# Fitting helices to a DUF503 protein from Myxococcia

An exposed beta sheet poses an awkward chemical problem. Its small, nonpolar side chains offer little to grip, its edges present backbone groups that need hydrogen-bond partners, and nearby charges are already well served by water. The site on this DUF503 domain-containing protein from Myxococcia combines such a sheet with an arginine-rich helix.

Target sequence: MIVGACVVELHIEGAQSLKAKRGVIRSIVRRVRNEFNLAVSEIGGQDTWQYAALGLAAAGMDAATVRSVLERAGEFIEELHLARVLSADIEVVDLPHDERPWNPDGEEDEDED

Starting binder, 85 residues: PSEELKQRILKVFNIIAATAKGAPKEITENAKAGDFSEVETFMGQFPLLEFLMYELKDYGIIDLDEDIKEIEDLYEEALKVVKEN

A model of the two together, with the target as the first chain:
Amino acid sequence: MIVGACVVELHIEGAQSLKAKRGVIRSIVRRVRNEFNLAVSEIGGQDTWQYAALGLAAAGMDAATVRSVLERAGEFIEELHLARVLSADIEVVDLPHDERPWNPDGEEDEDED
Amino acid sequence: PSEELKQRILKVFNIIAATAKGAPKEITENAKAGDFSEVETFMGQFPLLEFLMYELKDYGIIDLDEDIKEIEDLYEEALKVVKEN
Repeated sequence: MIVGACVVELHIEGAQSLKAKRGVIRSIVRRVRNEFNLAVSEIGGQDTWQYAALGLAAAGMDAATVRSVLERAGEFIEELHLARVLSADIEVVDLPHDERPWNPDGEEDEDED
Repeated sequence: PSEELKQRILKVFNIIAATAKGAPKEITENAKAGDFSEVETFMGQFPLLEFLMYELKDYGIIDLDEDIKEIEDLYEEALKVVKEN
């Protein structure tokens, strides 16, 4: 199974209060949740007027597909023109359930006897 | 596994855990203000987040029990606040 996560860092130009910034961020998060089959929430910058960090999470069977969904989400956010995307840091890992890297019950790959 | 792989897995989990904590806090605060517009969307995305956290835990590299417990408690609290309003 492929697990992907992304941190999207945003600059909210023209926000004149924390309340105004939070309204912009809520709108972005809601639109991403409705557009993509992924999870998204604000994860940082809650006390800063012009900055926010969003966390995104996705899963799938293929690394390229999981990465593509996260990349498209970042592009969608930028196309909303509600904030400027400063960065989109994507990390994708493969967690093969049936082929774990090691087994505590004496993996036969230890033939060094 | 390699230290690099462990750090990548830890990075992914930290982002997922932070994401999972953000939504129930938002839902709780919105419900107290009478805004329930996000509840259905939150309920739809939380099973994915929970699944991913347990997959990372079951992989066995990182002890995530306390983090998962905290997130599950936040989820339960958010649902209670929704029911009360």

All structures and outcomes here were computed, and none was tested in the laboratory. A script chose the replacements in the binder, building each mutant on the top design so far, the running best.

## The first helix and the target's far strand

The first mutant combined arginine 8 to glutamine with glutamate 55 to arginine. Arg8 had touched the target's Val93, paired with its Glu91 and hydrogen-bonded to its Val92 backbone, while Glu55 lay against target Met1. As for these replacements, the binder ended up with about the same predicted binding, and neither was kept. Gln8 lost the salt bridge but preserved the hydrogen bond, and Arg55 reached the backbone of target Leu95. That salt bridge seemed dispensable.

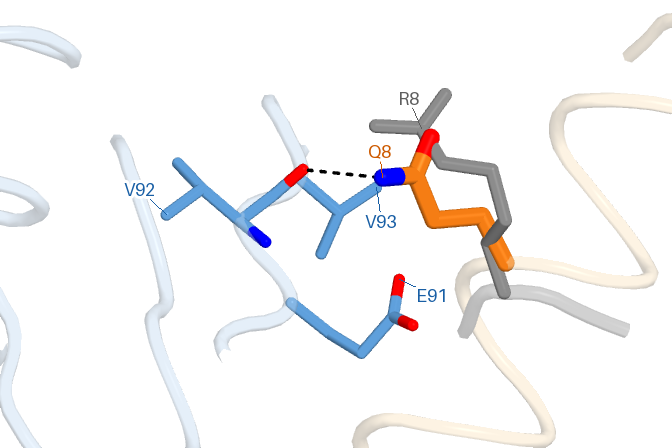
Arginine 8 to glutamine near target Glu91, Val92 and Val93, with the old side chain gray, the new one orange and target residues blue. Only one of the repeated predictions is pictured each time, with dashes for its possible hydrogen bonds; the discussion ignores those that don't recur across predictions.

Next came valine 12 to serine and leucine 49 to isoleucine. Val12 had rested on target Glu91 and Val93, and Leu49 on target Ala39. On the matter of this pair, predicted binding was essentially unaffected, and the starting design stayed. Ser12 only grazed the sheet, while Ile49 still covered Ala39. New packing by the binder's Ile16, Leu48 and Phe51 may have compensated.

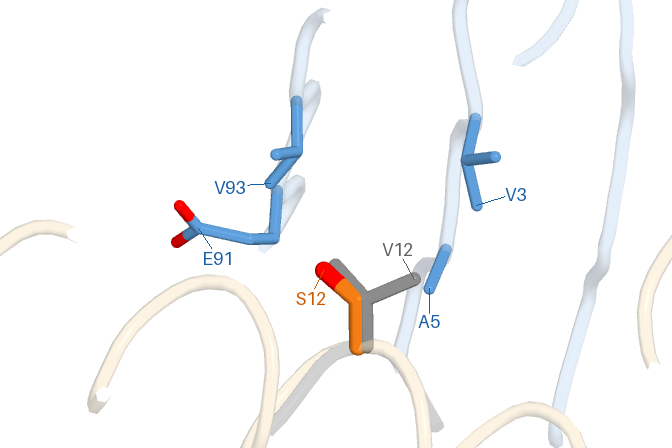
Valine 12 to serine, with target Val3, Ala5, Glu91 and Val93.

## The alanine patch

Leucine 48 to phenylalanine arrived with isoleucine 61 to tyrosine. Leu48 had touched target Leu38, while Ile61 sat in a loop with no lasting target contact. Against the target, this mutant was predicted to perform better, and it became the running best. Phe48 spread across target Ala39, Ala58 and Ala59, and Tyr61 stayed clear. Alanines leave room for a broad ring, which plausibly helped, although the two replacements were not separated.

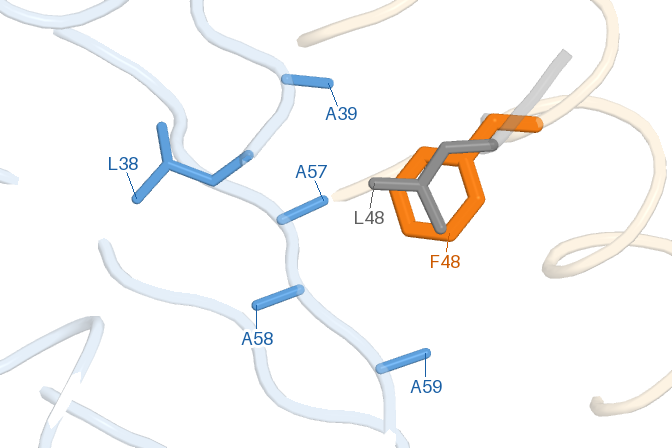
Leucine 48 to phenylalanine, with target Leu38, Ala39, Ala57, Ala58 and Ala59.

The next mutant carried isoleucine 16 to valine, threonine 41 to alanine and tyrosine 61 to glutamate. Ile16 had met target Ala57, Thr41 had leaned on target Arg33, and Tyr61 had no partner. This trio versus the running best came out stronger in the prediction, and all three were kept. Val16 merely brushed target Ala5 and Ala57, Ala41 still met Arg33, and Glu61 remained off the interface. These contacts did not explain the gain.

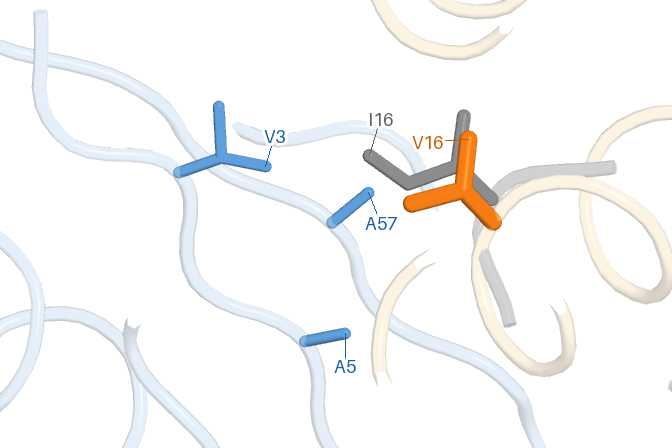
Isoleucine 16 to valine, with target Val3, Ala5 and Ala57.

## Across the sheet and its edge

Glutamate 29 to aspartate, glutamine 45 to aspartate and leucine 56 to alanine came together. Glu29 had paired with target Arg26, Gln45 had covered target Ala39 and hydrogen-bonded to the Val40 backbone, and Leu56 had touched target Val3 and Leu95. Had these gone ahead, the running best would have been by far the better predicted binder, so they were dropped. The mutant could not be placed reliably on the target. Shortening all three side chains may have removed too much support, and aspartate cannot donate a hydrogen bond as glutamine does.

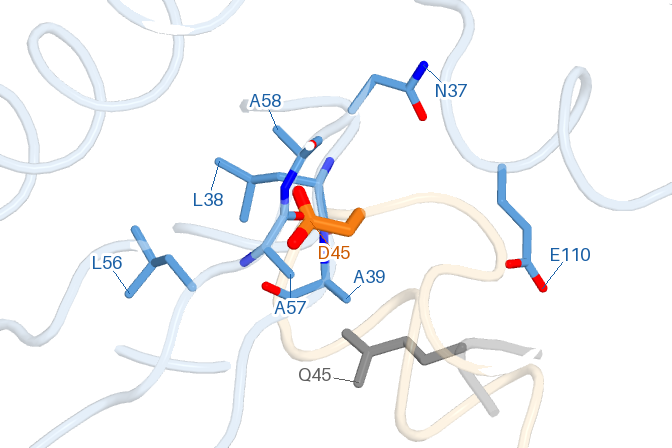
Glutamine 45 to aspartate, overlaid on the earlier design's pose, with target residues including Leu38, Ala39 and Ala58.

Phenylalanine 48 to leucine was paired with aspartate 67 to glutamate. Phe48 had covered the target's alanine patch, whereas Asp67, in the third helix, had no regular partner. As for this pair, the binder ended up with worse predicted binding, and the running best stood. Neither new residue held onto the target. Uncovering the alanines was a plausible cause, though this mutant alone could not establish it.

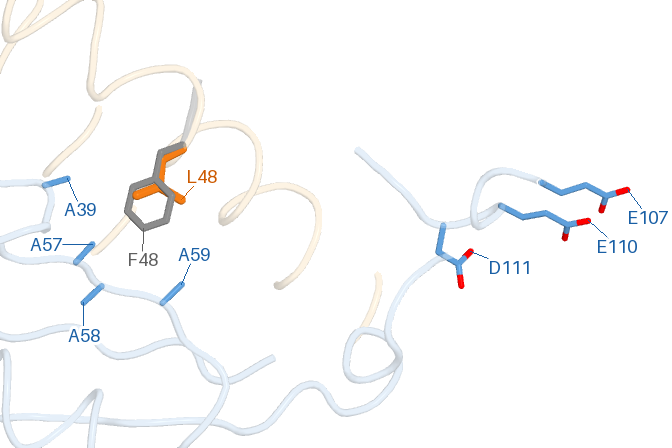
Phenylalanine 48 to leucine, with target residues including Ala39, Ala57, Ala58 and Ala59.

## Around the arginine-rich helix

Leucine 5 to threonine and proline 24 to isoleucine changed two first-helix residues that had no steady hold on the target. On the matter of these replacements, predicted binding improved, and both were carried forward. Neither new side chain engaged the target, but the binder's Ala23 gained a backbone hydrogen bond to target Ser41, and its Glu26 paired with target Arg33. Removing a proline may have let the nearby backbone settle differently, an indirect effect that was not isolated.

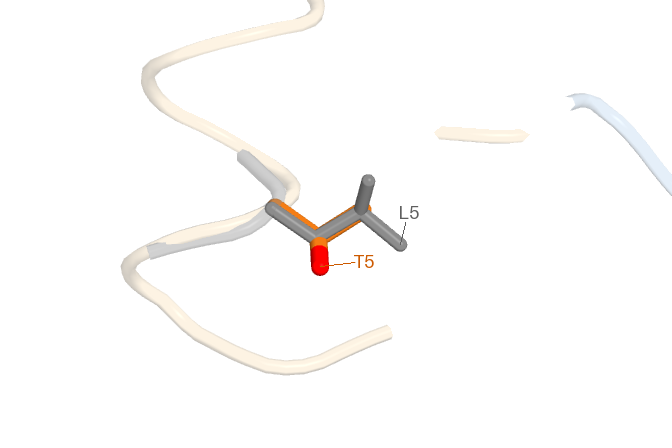
Leucine 5 to threonine, with no target residue close enough to be drawn.

Threonine 28 to serine came with serine 37 to glutamate. Thr28 had been off the interface, and Ser37 had just skimmed target Arg30. Against the target, the mutant was predicted to outperform the running best and took its place. Neither new residue made a lasting contact, but the binder's Glu29 paired with target Arg22 while its Glu26 let go of Arg33. Extra negative charge may suit this positive region, though no direct contact explained the gain.

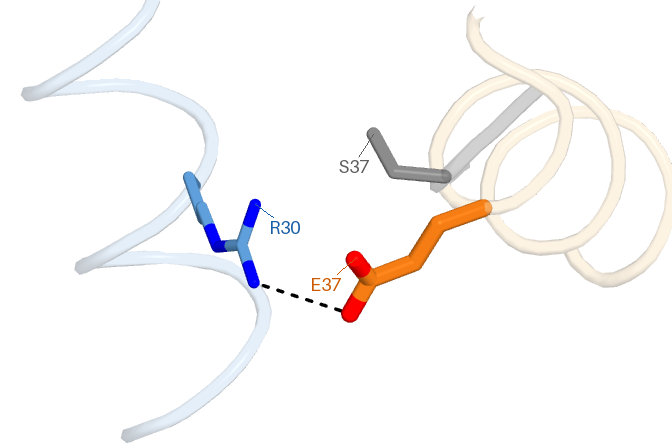
Serine 37 to glutamate, with target Arg30.

## The far strand and its adjoining loop

Arginine 8 to lysine accompanied valine 12 to alanine. Arg8 had met the target's Val92 backbone and Val93, and Val12 had rested on its Glu91 and Val93. This pair versus the running best was equivalent in the prediction and was not adopted. Lys8 paired with Glu91 instead, Ala12 hardly reached the sheet, and the binder's Lys11 gained a salt bridge to target Asp89. Charge pairing may have offset the thinner packing.

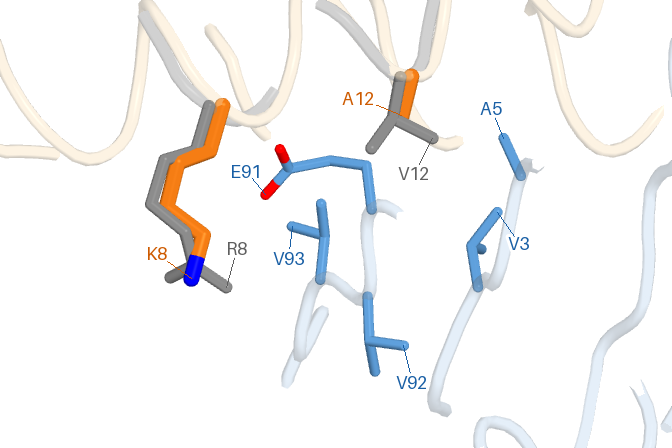
Arginine 8 to lysine and valine 12 to alanine, with target Val3, Ala5, Glu91, Val92 and Val93.

Another mutant joined phenylalanine 51 to serine with tyrosine 59 to arginine. Phe51 had covered target Met1, and Tyr59 target Leu95 and Pro96. Had these been adopted, the running best would only have been matched in predicted binding, so it stayed. Ser51 lost contact, while Arg59 preserved the packing, hydrogen-bonded to the Pro96 backbone and paired with target Asp98. Such exposed polar contacts may gain little over contact with water.

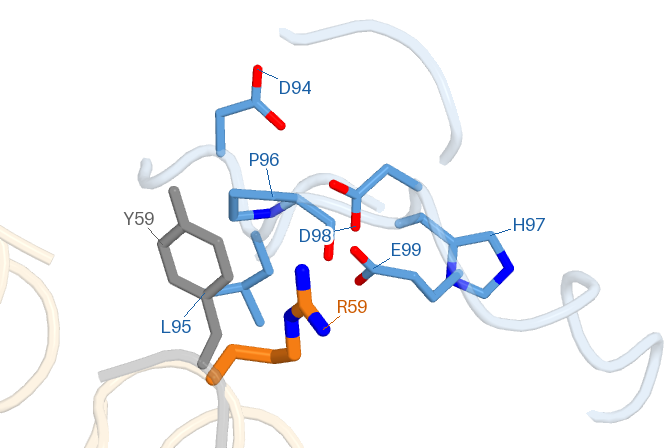
Tyrosine 59 to arginine, beside the target stretch from Asp94 to Glu99.

## The sheet's edge and the interface rim

Threonine 5 to glutamate and glycine 44 to serine altered residues with no stable target partner. As for these two, the binder ended up with predicted binding much as before, and neither was retained. Both new side chains stayed unengaged, which probably explained the tolerance.

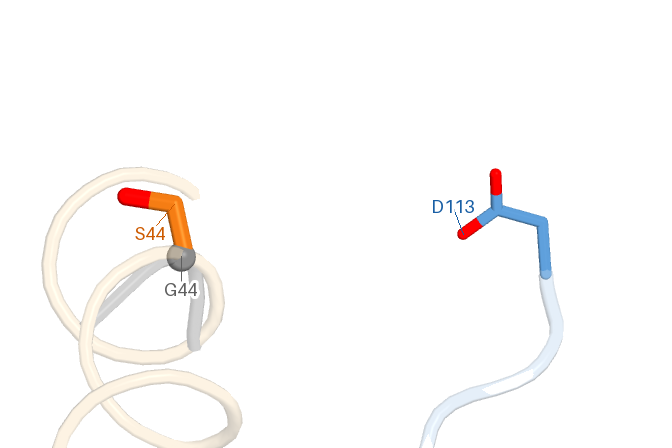
Glycine 44 to serine, with target Asp113.

Glutamate 26 to proline, glutamine 45 to asparagine and phenylalanine 51 to leucine followed. Glu26 had paired with target Arg22 while lying near the like-charged Glu42. Gln45 had met target Ala39 and the Val40 backbone, and Phe51 target Met1. On the matter of this trio, predicted binding suffered, and it was discarded. Pro26 and Leu51 lost contact, and Asn45 touched Ala39 without the hydrogen bond. The backbone bond from binder Ala23 to target Ser41 also vanished. Proline may have distorted the helix, and asparagine may have been too short.

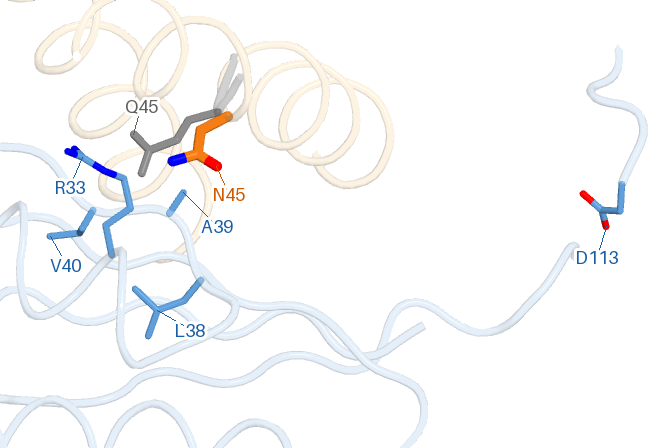
Glutamine 45 to asparagine, with target residues including Arg33, Leu38, Ala39 and Val40.

## Along the second helix

Glutamate 37 to aspartate was combined with tyrosine 59 to serine. Glu37 had no fixed partner, and Tyr59 lay on target Leu95 and Pro96. Against the target, the mutant was predicted to perform on par with the running best, which remained. Asp37 preserved the charge without making contact, and Ser59 touched only Leu95. The aromatic ring appeared optional.

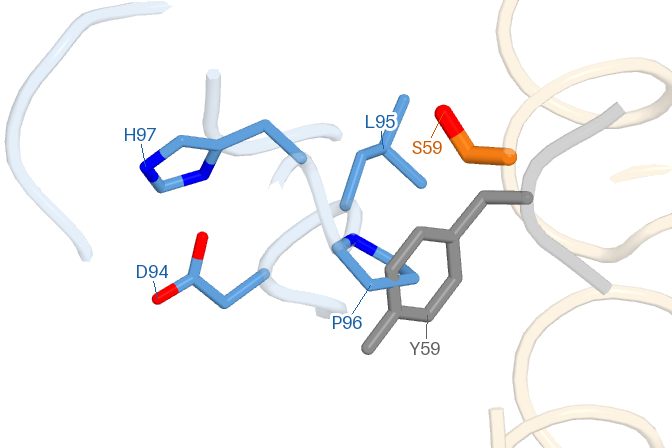
Tyrosine 59 to serine, with target Asp94, Leu95, Pro96 and His97.

Then came glutamate 38 to alanine, leucine 52 to arginine and glutamate 55 to tyrosine. Glu38 had paired with target Arg30 and Arg33, Leu52 had touched target Val3, and Glu55 had met target Met1 and hydrogen-bonded to His97. This set versus the running best was weaker in the prediction and was set aside. Ala38 lost the salt bridges, Arg52 lay on Met1 and Val3, and Tyr55 touched Met1 and Leu95. Lost charge pairing, or a charge pressed onto nonpolar surface, could each have been responsible.

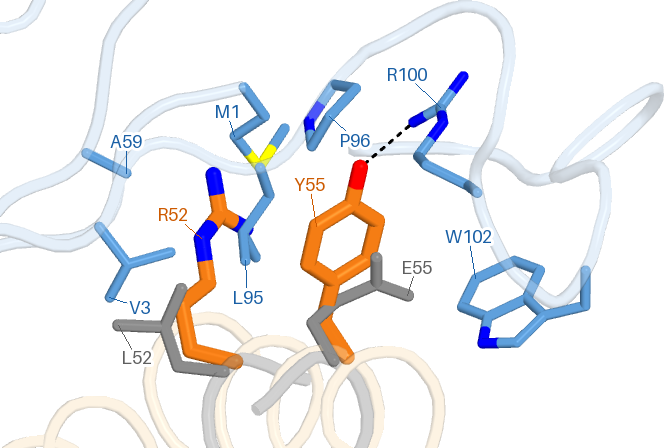
Glutamate 55 to tyrosine and leucine 52 to arginine, with target residues including Met1, Val3, Ala59 and Leu95.

## The outer surface and the alanine patch

Glutamate 61 to lysine and aspartate 67 to glutamate involved residues that had not engaged the target. Had they gone ahead, the running best would have been equalled in predicted binding, and it was left unchanged. Neither made a new contact. The harmlessness of Glu67 here pointed toward Leu48 as the source of the earlier decline.

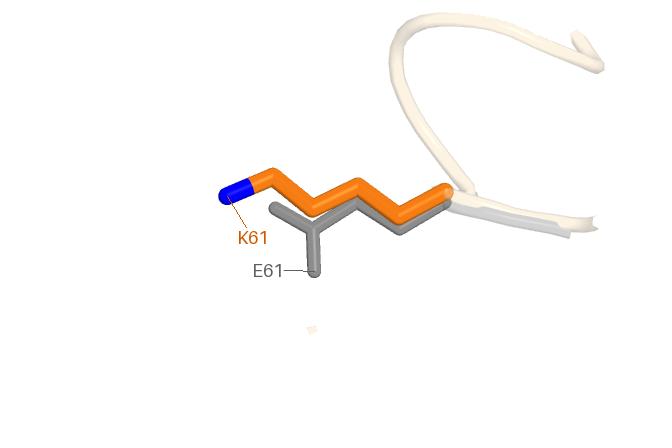
Glutamate 61 to lysine, with no target residue near enough to be shown.

Glycine 44 to serine, phenylalanine 48 to leucine and glutamate 61 to lysine were then combined. Only Phe48 had touched the target, at Ala39, Ala57, Ala58 and Ala59. As for this combination, the binder ended up with roughly unchanged predicted binding, and it was not kept. Leu48 just reached Ala59, Ser44 and Lys61 stayed clear, and the binder's Leu52 picked up target Met1. The ring's value therefore seemed to depend on the surrounding sequence.

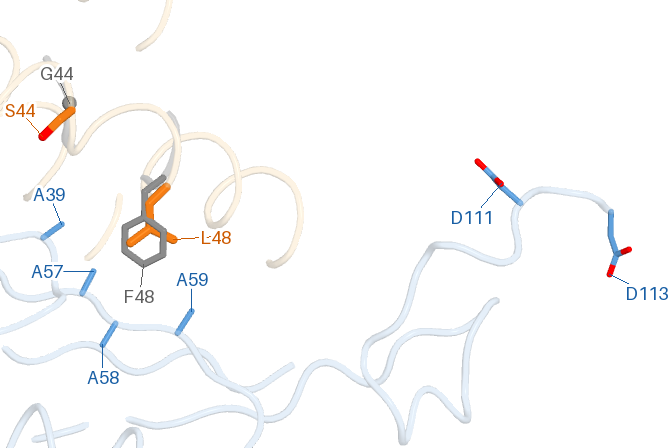
Phenylalanine 48 to leucine and glycine 44 to serine, with target residues including Ala39, Ala57, Ala58 and Ala59.

Threonine 5 to serine and methionine 43 to lysine also changed residues lacking a steady target contact. On the matter of this pair, predicted binding was about the same, and the running best held. Both positions stayed out of the interface, which likely made them permissive.

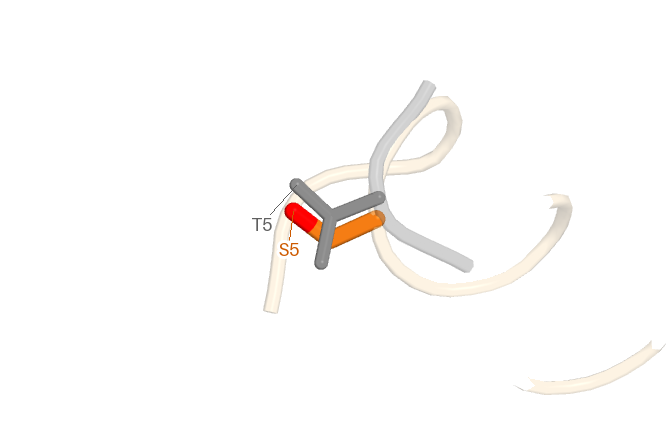
Threonine 5 to serine, with no target residue within drawing range.

## Charges on the first helix

Lysine 11 to arginine came with glutamate 29 to valine. Lys11 had lain against target Glu91 in a salt bridge, and Glu29 had paired with target Arg22. Against the target, this mutant was predicted to perform level with the running best and was not taken up. Arg11 maintained its bridge, Val29 lost contact, and the binder's Arg8 released the target's Val92 backbone. The binder's Glu26 had also been pairing with Arg22, perhaps making Glu29 redundant.

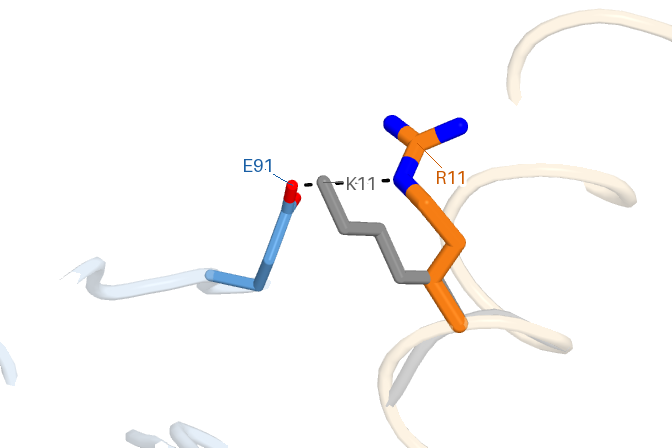
Lysine 11 to arginine, with target Glu91.

## What this target wants

The overall best was the mutant that introduced Ser28 and Glu37, and it also inherited Thr5, Val16, Ile24, Ala41, Phe48 and Glu61. Its predicted binding was far better than the starting design's, with a confidently modelled interface.

Final binder: PSEETKQRILKVFNIVAATAKGAIKEISENAKAGDFEEVEAFMGQFPFLEFLMYELKDYGEIDLDEDIKEIEDLYEEALKVVKEN

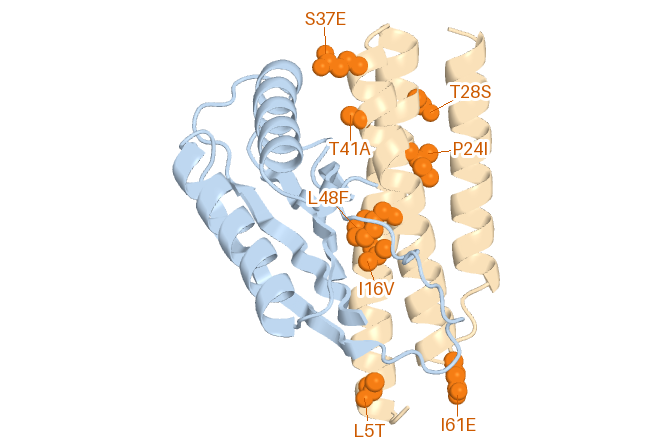
The whole final complex, with the target pale blue, the binder pale orange and side chains that differ from the start as orange spheres.

The predictions favored nonpolar cover for the sheet. The binder's Ile9, Ile15, Leu49, Leu52 and Leu56 supplied it, along with Phe48, whose ring was helpful but not always necessary. At the sheet's edge, the favored designs had Gln45 reaching the target's Val40 backbone, and Thr19 and Ala23 bonding through their backbones to target Ser41. Acidic residues at binder positions 26, 35 and 38 met the target's arginines, and a basic residue at 11 met its Glu91. Binder positions 5, 8, 12, 59 and 61 tolerated variety.

The predictions disfavored mutants that shortened Gln45 and Leu56, put proline at 26, removed the acid at 38 or placed a charge at 52. Each of those changes came with others, so they are best treated as warnings. The pattern most worth preserving was a nonpolar center, a hydrogen-bonded strand edge and negative charge facing the arginine-rich helix.